# Side-chain replacements in a minibinder for a peptide ABC transporter substrate-binding protein

The starting design is an 88-residue minibinder that lays its second and third helices against a bacterial peptide ABC transporter substrate-binding protein, or possibly one domain of it. The structures here are models, so read every outcome as a computed prediction of binding, not a measurement.

Target sequence: MRTIPEKDWKQMRSLKARVLDDACARIVTSVESIVQKREGRNHEAYLELWDLLHKEDDKIAAMFDDLKRSTAFFKLAAWQIHGLVSDSDLALFTEETQGAVKAINKYARER

Starting binder sequence: VSRRRRRFFSALNREEYNKELEIAKKLLKKLRKKAEENGGDDEIREILEIIQEAFDDYQESDGDDDATDEAVLMEMLRILIRLARELA

Predicted complex (target, then binder):
């Protein structure tokens, strides 16, 4: 059980579209905040939008590009730690996958 | 997306990436050996096997545009370093 079970891989891929949309919704909410405050400072707001999208695109690429079975546990762990996959979402996976994700997140964090 | 990932992902140049990958492989080999000698911690053995599978897939993608994510490599290395301290 060293690789993600095939049924969990299918579950993860079925969640990808919603998880990506949720991540993008957070970004769009930040865009709305910047646009709302543009009056009298349009040049500054334009630069803030550019910086925001540039930084957030890096995070999107890291979490969602090149999704593979071999790194699936690491990607799922990243989705969880960023708050994009809830405990309820994680419960849809086998105990093996839940344990792998928890172990990765336990040892990835420094204490 | 691939061009953007390459542009923003590369905290390391290619030479540095290959060096970090080799360090991680050597450390993984040592830690797997230590974990077998200790015989006891299923969680540590499981995470080492997960990391090994990711490296095996990277080797099989040789000559292909698919490669191990640099972010995943750095996370694996961080985990391996922590495990080295716990198994010492």
């Amino acid at each position: 059980m060293r690789t993600i079970p095939e049924k969990d891989w299918k579950q993860m891929r079925s969640l990808k579209a919603r998880v990506l949309d949720d991540a993008c919704a957070r970004i769009v909410t930040s865009v709305e905040s910047i646009v709302q405050k543009r009056e009298g400072r349009n040049h500054e707001a334009y630069l803030e939008l550019w910086d925001l999208l540039h930084k957030e695109d890096d995070k999107i690429a890291a979490m969602f590009d090149d999704l593979k079975r071999s790194t699936a546990f690491f990607k799922l762990a990243a989705w969880q730690i960023h708050g994009l996959v809830s405990d309820s979402d994680l419960a849809l996976f086998t105990e093996e996958t839940q344990g792998a994700v928890k172990a990765i997140n336990k040892y990835a964090r420094e204490r | 997306v691939s061009r953007r990932r390459r542009r923003f992902f590369s905290a390391l140049n290619r030479e540095e990436y290959n060096k970090e990958l080799e360090i991680a492989k050597k450390l993984l080999k040592k830690l797997r050996k230590k974990a077998e000698e200790n015989g006891g911690d299923d969680e540590i053995r499981e995470i080492l096997e997960i990391i090994q599978e990711a490296f095996d897939d990277y080797q099989e993608s040789d000559g292909d545009d698919d490669a191990t994510d640099e972010a995943v490599l750095m996370e694996m290395l961080r985990i391996l370093i922590r495990l080295a301290r716990e198994l010492a």

The binder's Ile47, Ile50, Val72, Met76, Ile79 and Leu83 cover a largely nonpolar surface formed by the target's Phe73, Phe74, Ala100, Ile104, Tyr107 and Ala108. Around them, the binder's Arg5, Glu43, Glu49 and Asp69 form salt bridges with the target's Asp66, Lys106, Arg2 and Lys75, respectively.

## V1S

The binder's first residue, Val1, grazes target Asp65. What happens when it becomes a small, polar serine?

The design ranks level with the start, which stays in place. Ser1 finds no lasting partner, suggesting that this tip contributes little.

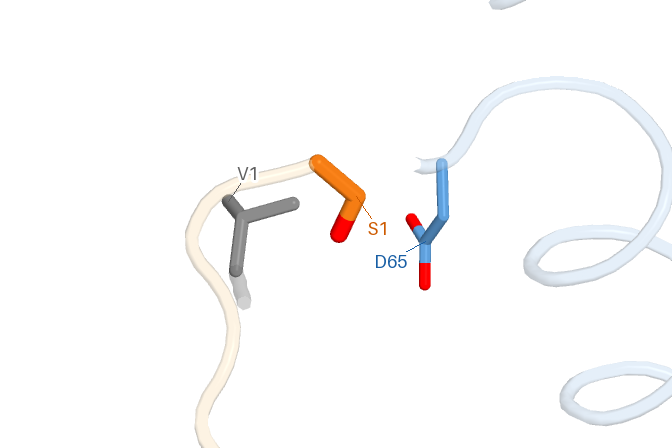
V1S near target Asp65, with the old binder laid onto the new pose, the old side chain in gray, the new one in orange and target residues in blue. Throughout, dashed lines are the polar contacts of just the one model drawn; only those that persist from model to model count as bonds in the text.

## R7L

Binder Arg7, in the opening loop, only brushes target His54. How does an uncharged leucine compare?

The ranking holds steady, and the replacement is dropped. Leu7 rests against target Asp57 and hydrogen-bonds to it through its backbone, with no evident benefit.

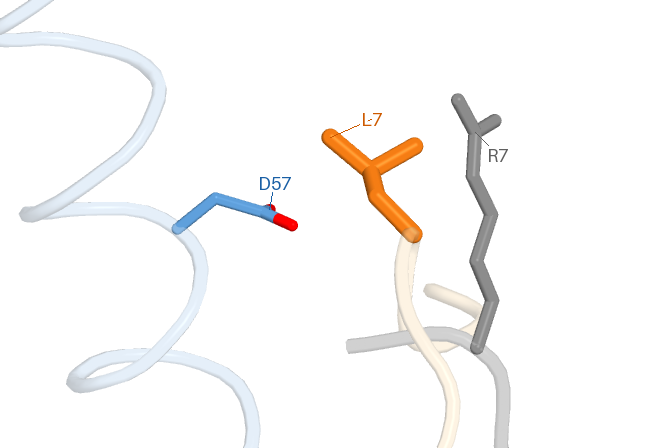
R7L beside target Asp57, with the old binder laid onto the new pose.

## R7K

What if the same arginine, at the edge of target His54, becomes lysine and keeps its charge?

Again the design ranks about the same, so the start is retained. Lys7 makes no consistent contact, and the position appears tolerant.

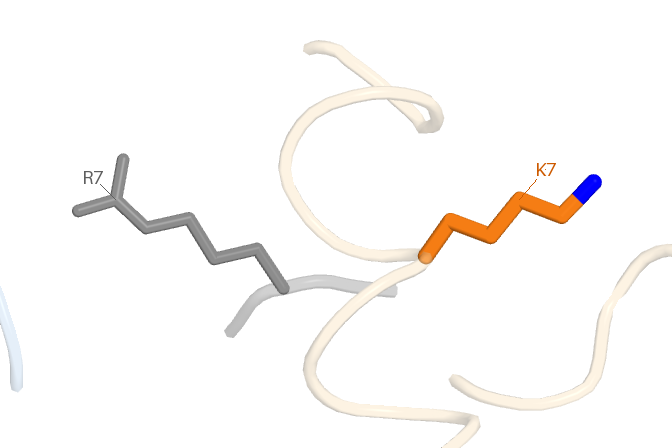
R7K with the old binder laid onto the new pose and no target residue close enough to draw.

## R7Y/I44L/R78L

Binder Arg7, Ile44 in helix 2 and Arg78 in helix 3 lightly touch target His54, Tyr107 and Ala108, respectively. What do a tyrosine and two leucines do here?

This design ranks far lower and is discarded. Its placement on the target is too uncertain to read contacts from, and no single replacement can be blamed.

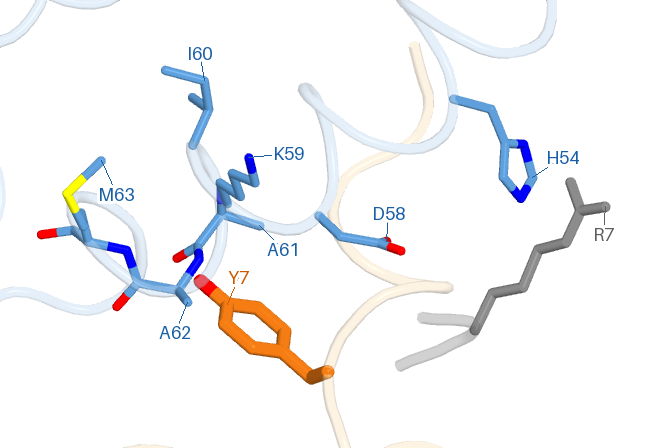
R7Y laid onto the earlier design's pose, with target His54 and Asp58 through Met63.

## E53T

In binder helix 2, Glu53 lies against target Thr3. How does a threonine fare?

It ranks higher, making this the best design so far. Thr53 packs against target Arg2 and hydrogen-bonds to its backbone. A compact, uncharged side chain probably fits the target's N-terminus better than a long acidic one.

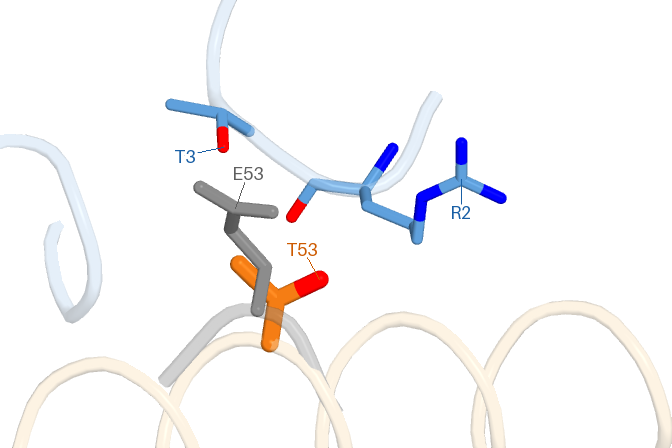
E53T with target Arg2 and Thr3.

## I47L

Binder Ile47, also in helix 2, meets target Ala103, Ile104 and Tyr107. Does moving the side chain's branch point matter?

The leucine design ranks higher and becomes the best design so far, keeping E53T. Leu47 contacts target Ile104 and Tyr107, while binder Glu49 loses its salt bridge to target Arg2. The contacts do not explain the gain, though leucine's shape and greater preference for helices may help.

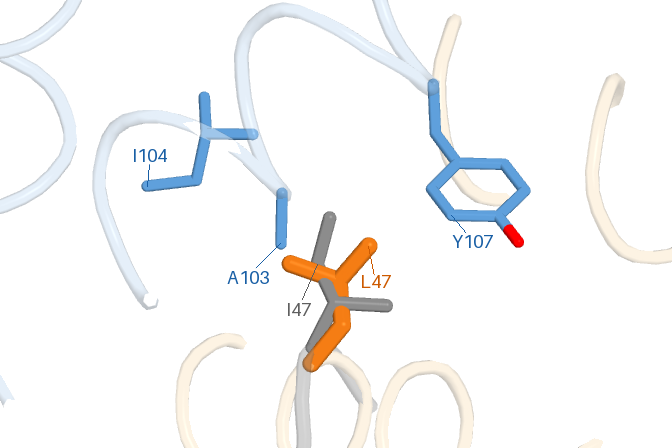
I47L with target Ala103, Ile104 and Tyr107.

## R4K

Arg4, in the binder's opening loop, leans on target Asp57 and forms a salt bridge with it. What does lysine change?

The rank hardly moves, and the best design so far stands. Lys4 only skims target Asp65 and Asp66, so the original bridge seems dispensable.

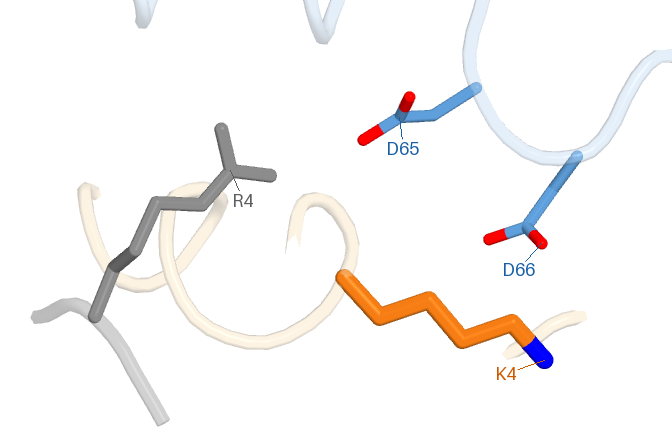
R4K near target Asp65 and Asp66, with the old binder laid onto the new pose.

## D69Y/R78H/R82L

In binder helix 3, Asp69 pairs with target Lys75, and Arg78 grazes target Tyr107 and Ala108. Binder Arg82 lies on that tyrosine and hydrogen-bonds to the backbone of target Lys106 and Arg109. What follows from replacing all three?

The design ranks lower and is set aside. The pose shifts: binder Tyr69 hydrogen-bonds to target Lys68, binder His78 meets target Arg111, and binder Leu82 keeps only the packing on target Tyr107. Binder Glu43 loses its hold on that tyrosine. The lost polar contacts may outweigh the new ones, but the replacements' effects cannot be separated.

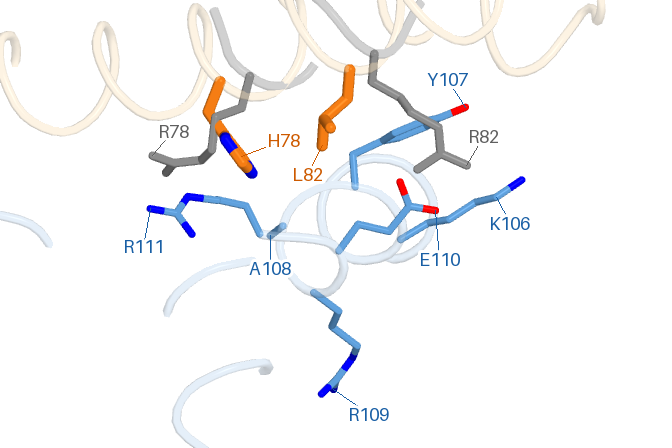
R82L and R78H with target Lys106 through Arg111.

## E43F/T53W/E75M

Binder Glu43 packs on target Ala103 and Tyr107, hydrogen-bonds to the tyrosine and pairs with target Lys106. Binder Thr53 sits against target Met1, Arg2 and Thr3, and binder Glu75 against target Ala108. How do three larger, more hydrophobic residues compare?

They rank lower together, and none is kept. Phe43 retains its neighbors but cannot make the polar bonds. Trp53 lies on target Thr3, Arg69 and Ser70, away from Arg2, and Met75 makes only glancing contacts. Lost charge pairing or excess bulk could be responsible.

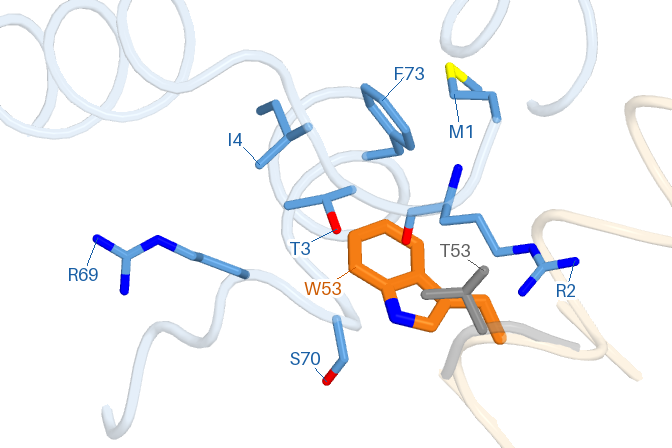
T53W with target Met1 through Ile4, Arg69, Ser70 and Phe73.

## E86L

Near the end of binder helix 3, Glu86 rests on target Tyr107. What is the effect of leucine?

The two designs rank alike, so Glu86 stays. Leu86 touches the same ring, and added hydrophobicity apparently offers little at this edge.

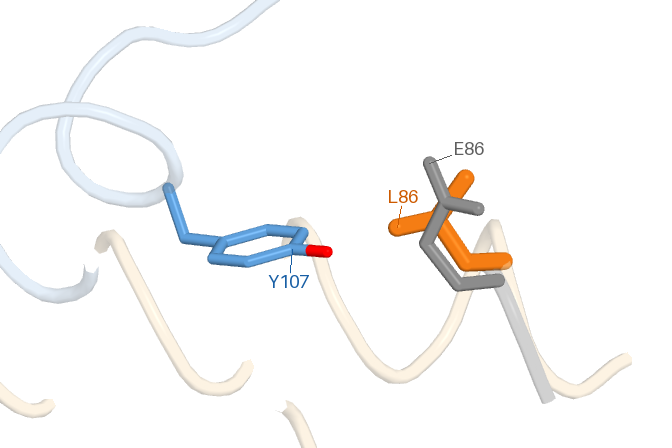
E86L with target Tyr107.

## R4N/I50F/D56E

Binder Arg4 pairs with target Asp57, and binder Asp56 just reaches target Met1. Binder Ile50 nestles among target Arg2, Phe73, Phe74 and Ala100. Where does this trio of replacements rank?

It ranks far lower and goes no further. Asn4 has no stable contact, Glu56 remains marginal, and Phe50 keeps the same neighbors. Elsewhere, binder Ile79 leaves target Ile104, and binder Glu43 and Arg82 lose hydrogen bonds. The larger ring may wedge the surfaces apart, although it is not tested alone.

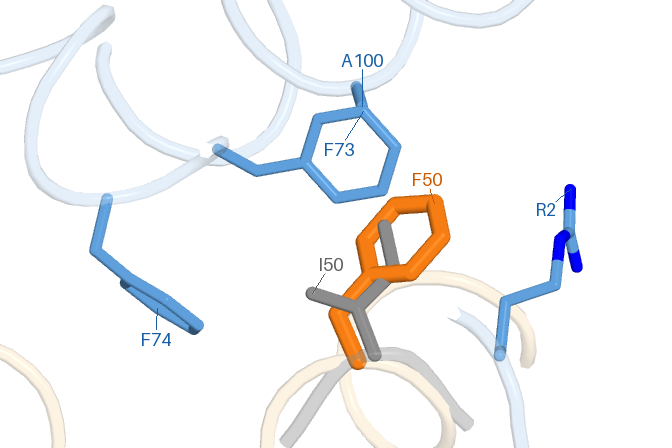
I50F with target Arg2, Phe73, Phe74 and Ala100.

## L47F

Binder Leu47 packs against target Ile104 and Tyr107. How does an aromatic ring do in its place?

The design ranks much lower, so leucine remains. Phe47 also reaches target Ala103, but the pose shifts, and binder Glu43 loses its bonds to target Lys106 and Tyr107. New polar contacts with target Asp65 and Lys68 do not compensate. The site probably has too little room for phenylalanine.

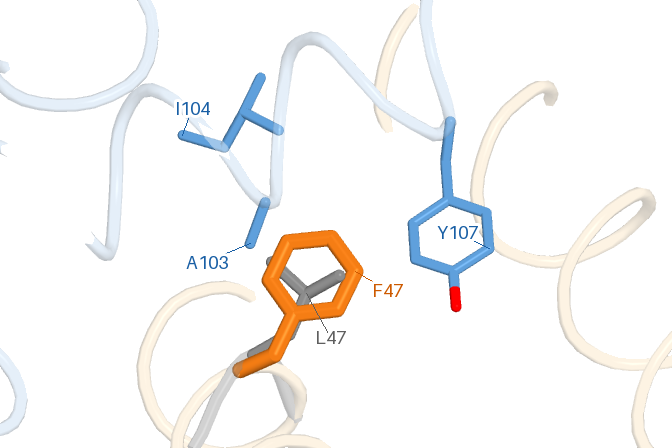
L47F with target Ala103, Ile104 and Tyr107.

## D66E

The binder's loop residue Asp66 sits against the like-charged target Asp66 and hydrogen-bonds through its backbone to target Lys68. What does a longer acid do?

It leaves the rank essentially unchanged and is not adopted. Glu66 has no persistent contact, while binder Asp57 now pairs with target Lys68 and binder Glu43 loses its hydrogen bond to target Tyr107. These shifts may cancel out.

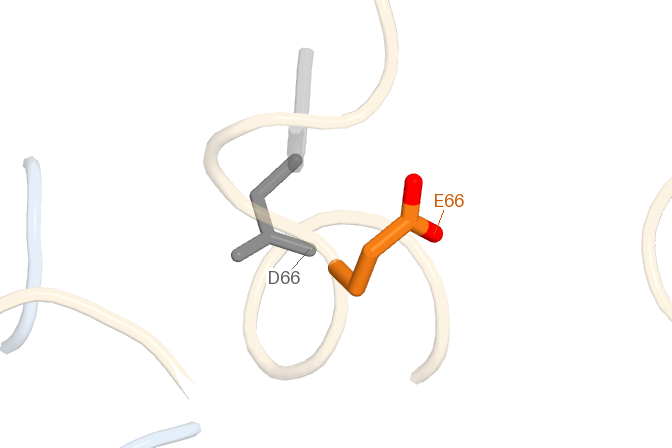
D66E with the old binder laid onto the new pose and no target residue close enough to draw.

## T53V

Binder Thr53 touches target Met1, Arg2 and Thr3, and hydrogen-bonds to the arginine's backbone. What happens with valine, similar in shape but without a hydroxyl?

Valine ranks on a par with threonine, which is kept. Val53 packs on target Met1, Arg2 and Ser70 without the hydrogen bond. This suggests that a compact, neutral side chain matters more here than that bond.

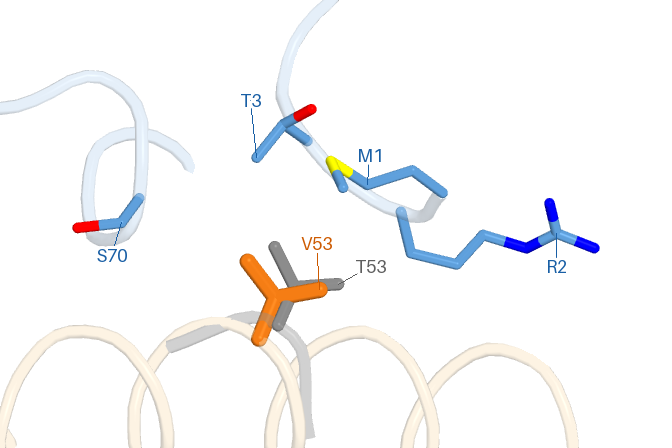
T53V with target Met1, Arg2, Thr3 and Ser70.

## R4K/E46N/R82N

Binder Arg4 and Glu46 form salt bridges with target Asp57 and Arg2, respectively. Binder Arg82 packs on target Tyr107 and bonds to the backbone of target Lys106 and Arg109. How do a lysine and two asparagines fare?

The combination ranks higher, and all three replacements enter the best design so far. Lys4 has no regular partner, Asn46 hydrogen-bonds to target Arg2, and Asn82 to the backbone of target Tyr107. Binder Asp57 also pairs with target Lys68.

Since R4K alone makes little difference, the gain probably comes from one or both asparagines. Their short amides may suit these edges, and removing Arg82 may ease repulsion near the target's basic C-terminus.

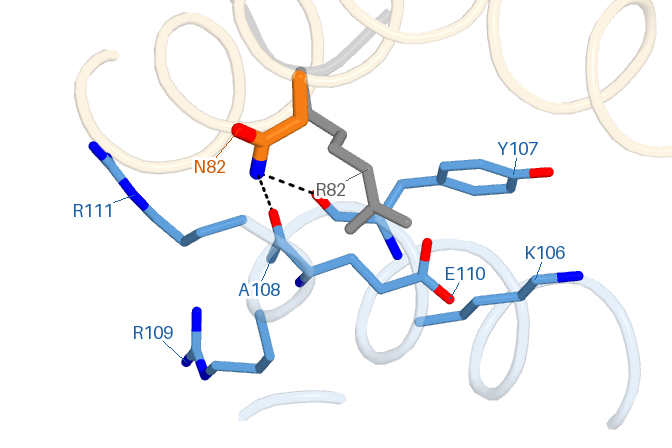
R82N with target Lys106 through Arg111.

## L83I

Leu83, in binder helix 3, lies on target Tyr107. Does its isomer behave differently?

The rank is much the same, and leucine stays. Ile83 covers the same ring. Binder Ile79 and Asn82 gain packing while binder Glu43 loses a hydrogen bond, perhaps an even trade.

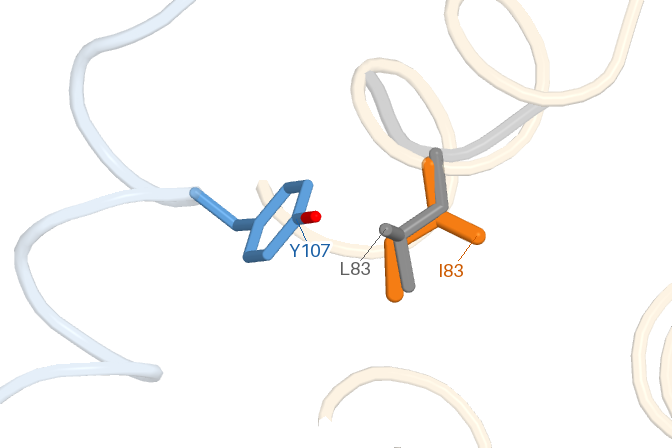
L83I with target Tyr107.

## D41P

Binder Asp41, in the loop before helix 2, makes no sustained target contact. What does a rigid proline do there?

The design ranks neither higher nor lower and is not carried forward. Pro41 also stays clear of the target, which likely explains the lack of effect.

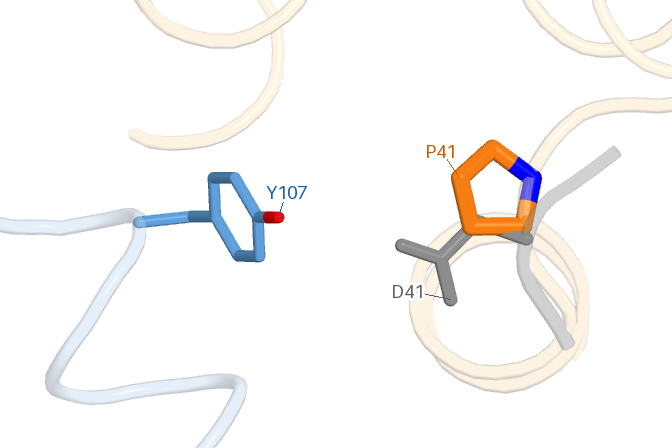
D41P with target Tyr107.

## The final design

The best design overall is R4K/E46N/I47L/E53T/R82N. It ranks far higher than the start, and its interface is predicted with confidence.

Final binder sequence: VSRKRRRFFSALNREEYNKELEIAKKLLKKLRKKAEENGGDDEIRNLLEIIQTAFDDYQESDGDDDATDEAVLMEMLRILINLARELA

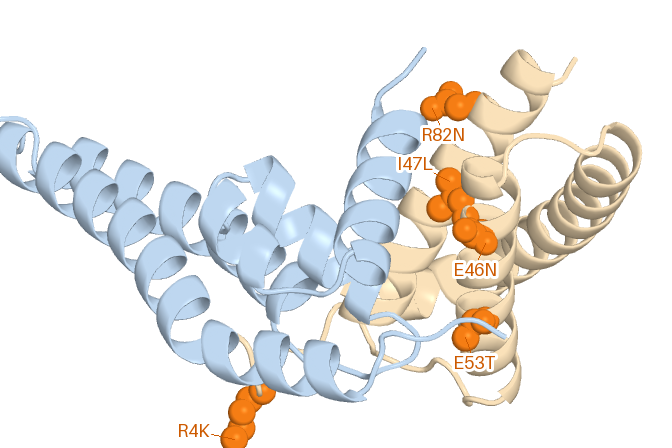
The whole final complex, with the target in pale blue, the binder in pale orange and the side chains that differ from the start as orange spheres.

## What this target wants from a binder

The predictions favor medium-sized aliphatic side chains over the target's Phe73, Phe74, Ala100, Ile104 and Tyr107. Binder Leu47 and Ile50 occupy this patch, supported by Val72, Met76, Ile79 and Leu83. Leucine is preferred at position 47, while isoleucine serves equally well at 83.

At the rim, the models favor a small, neutral threonine or valine at binder position 53, beside target Arg2. Asparagines at 46 and 82 are favored as a pair, hydrogen-bonding to target Arg2 and the backbone of target Tyr107. Binder Glu43, bonded to target Lys106 and Tyr107, looks worth keeping, though it is never replaced alone.

The predictions argue against added bulk in the center: phenylalanine ranks far lower at binder position 47, and also at 50, where other replacements accompany it. Swapping several charged rim residues for mostly hydrophobic ones also ranks lower. Single replacements at binder positions 1, 4, 7, 41, 66 and 86 barely alter predicted binding.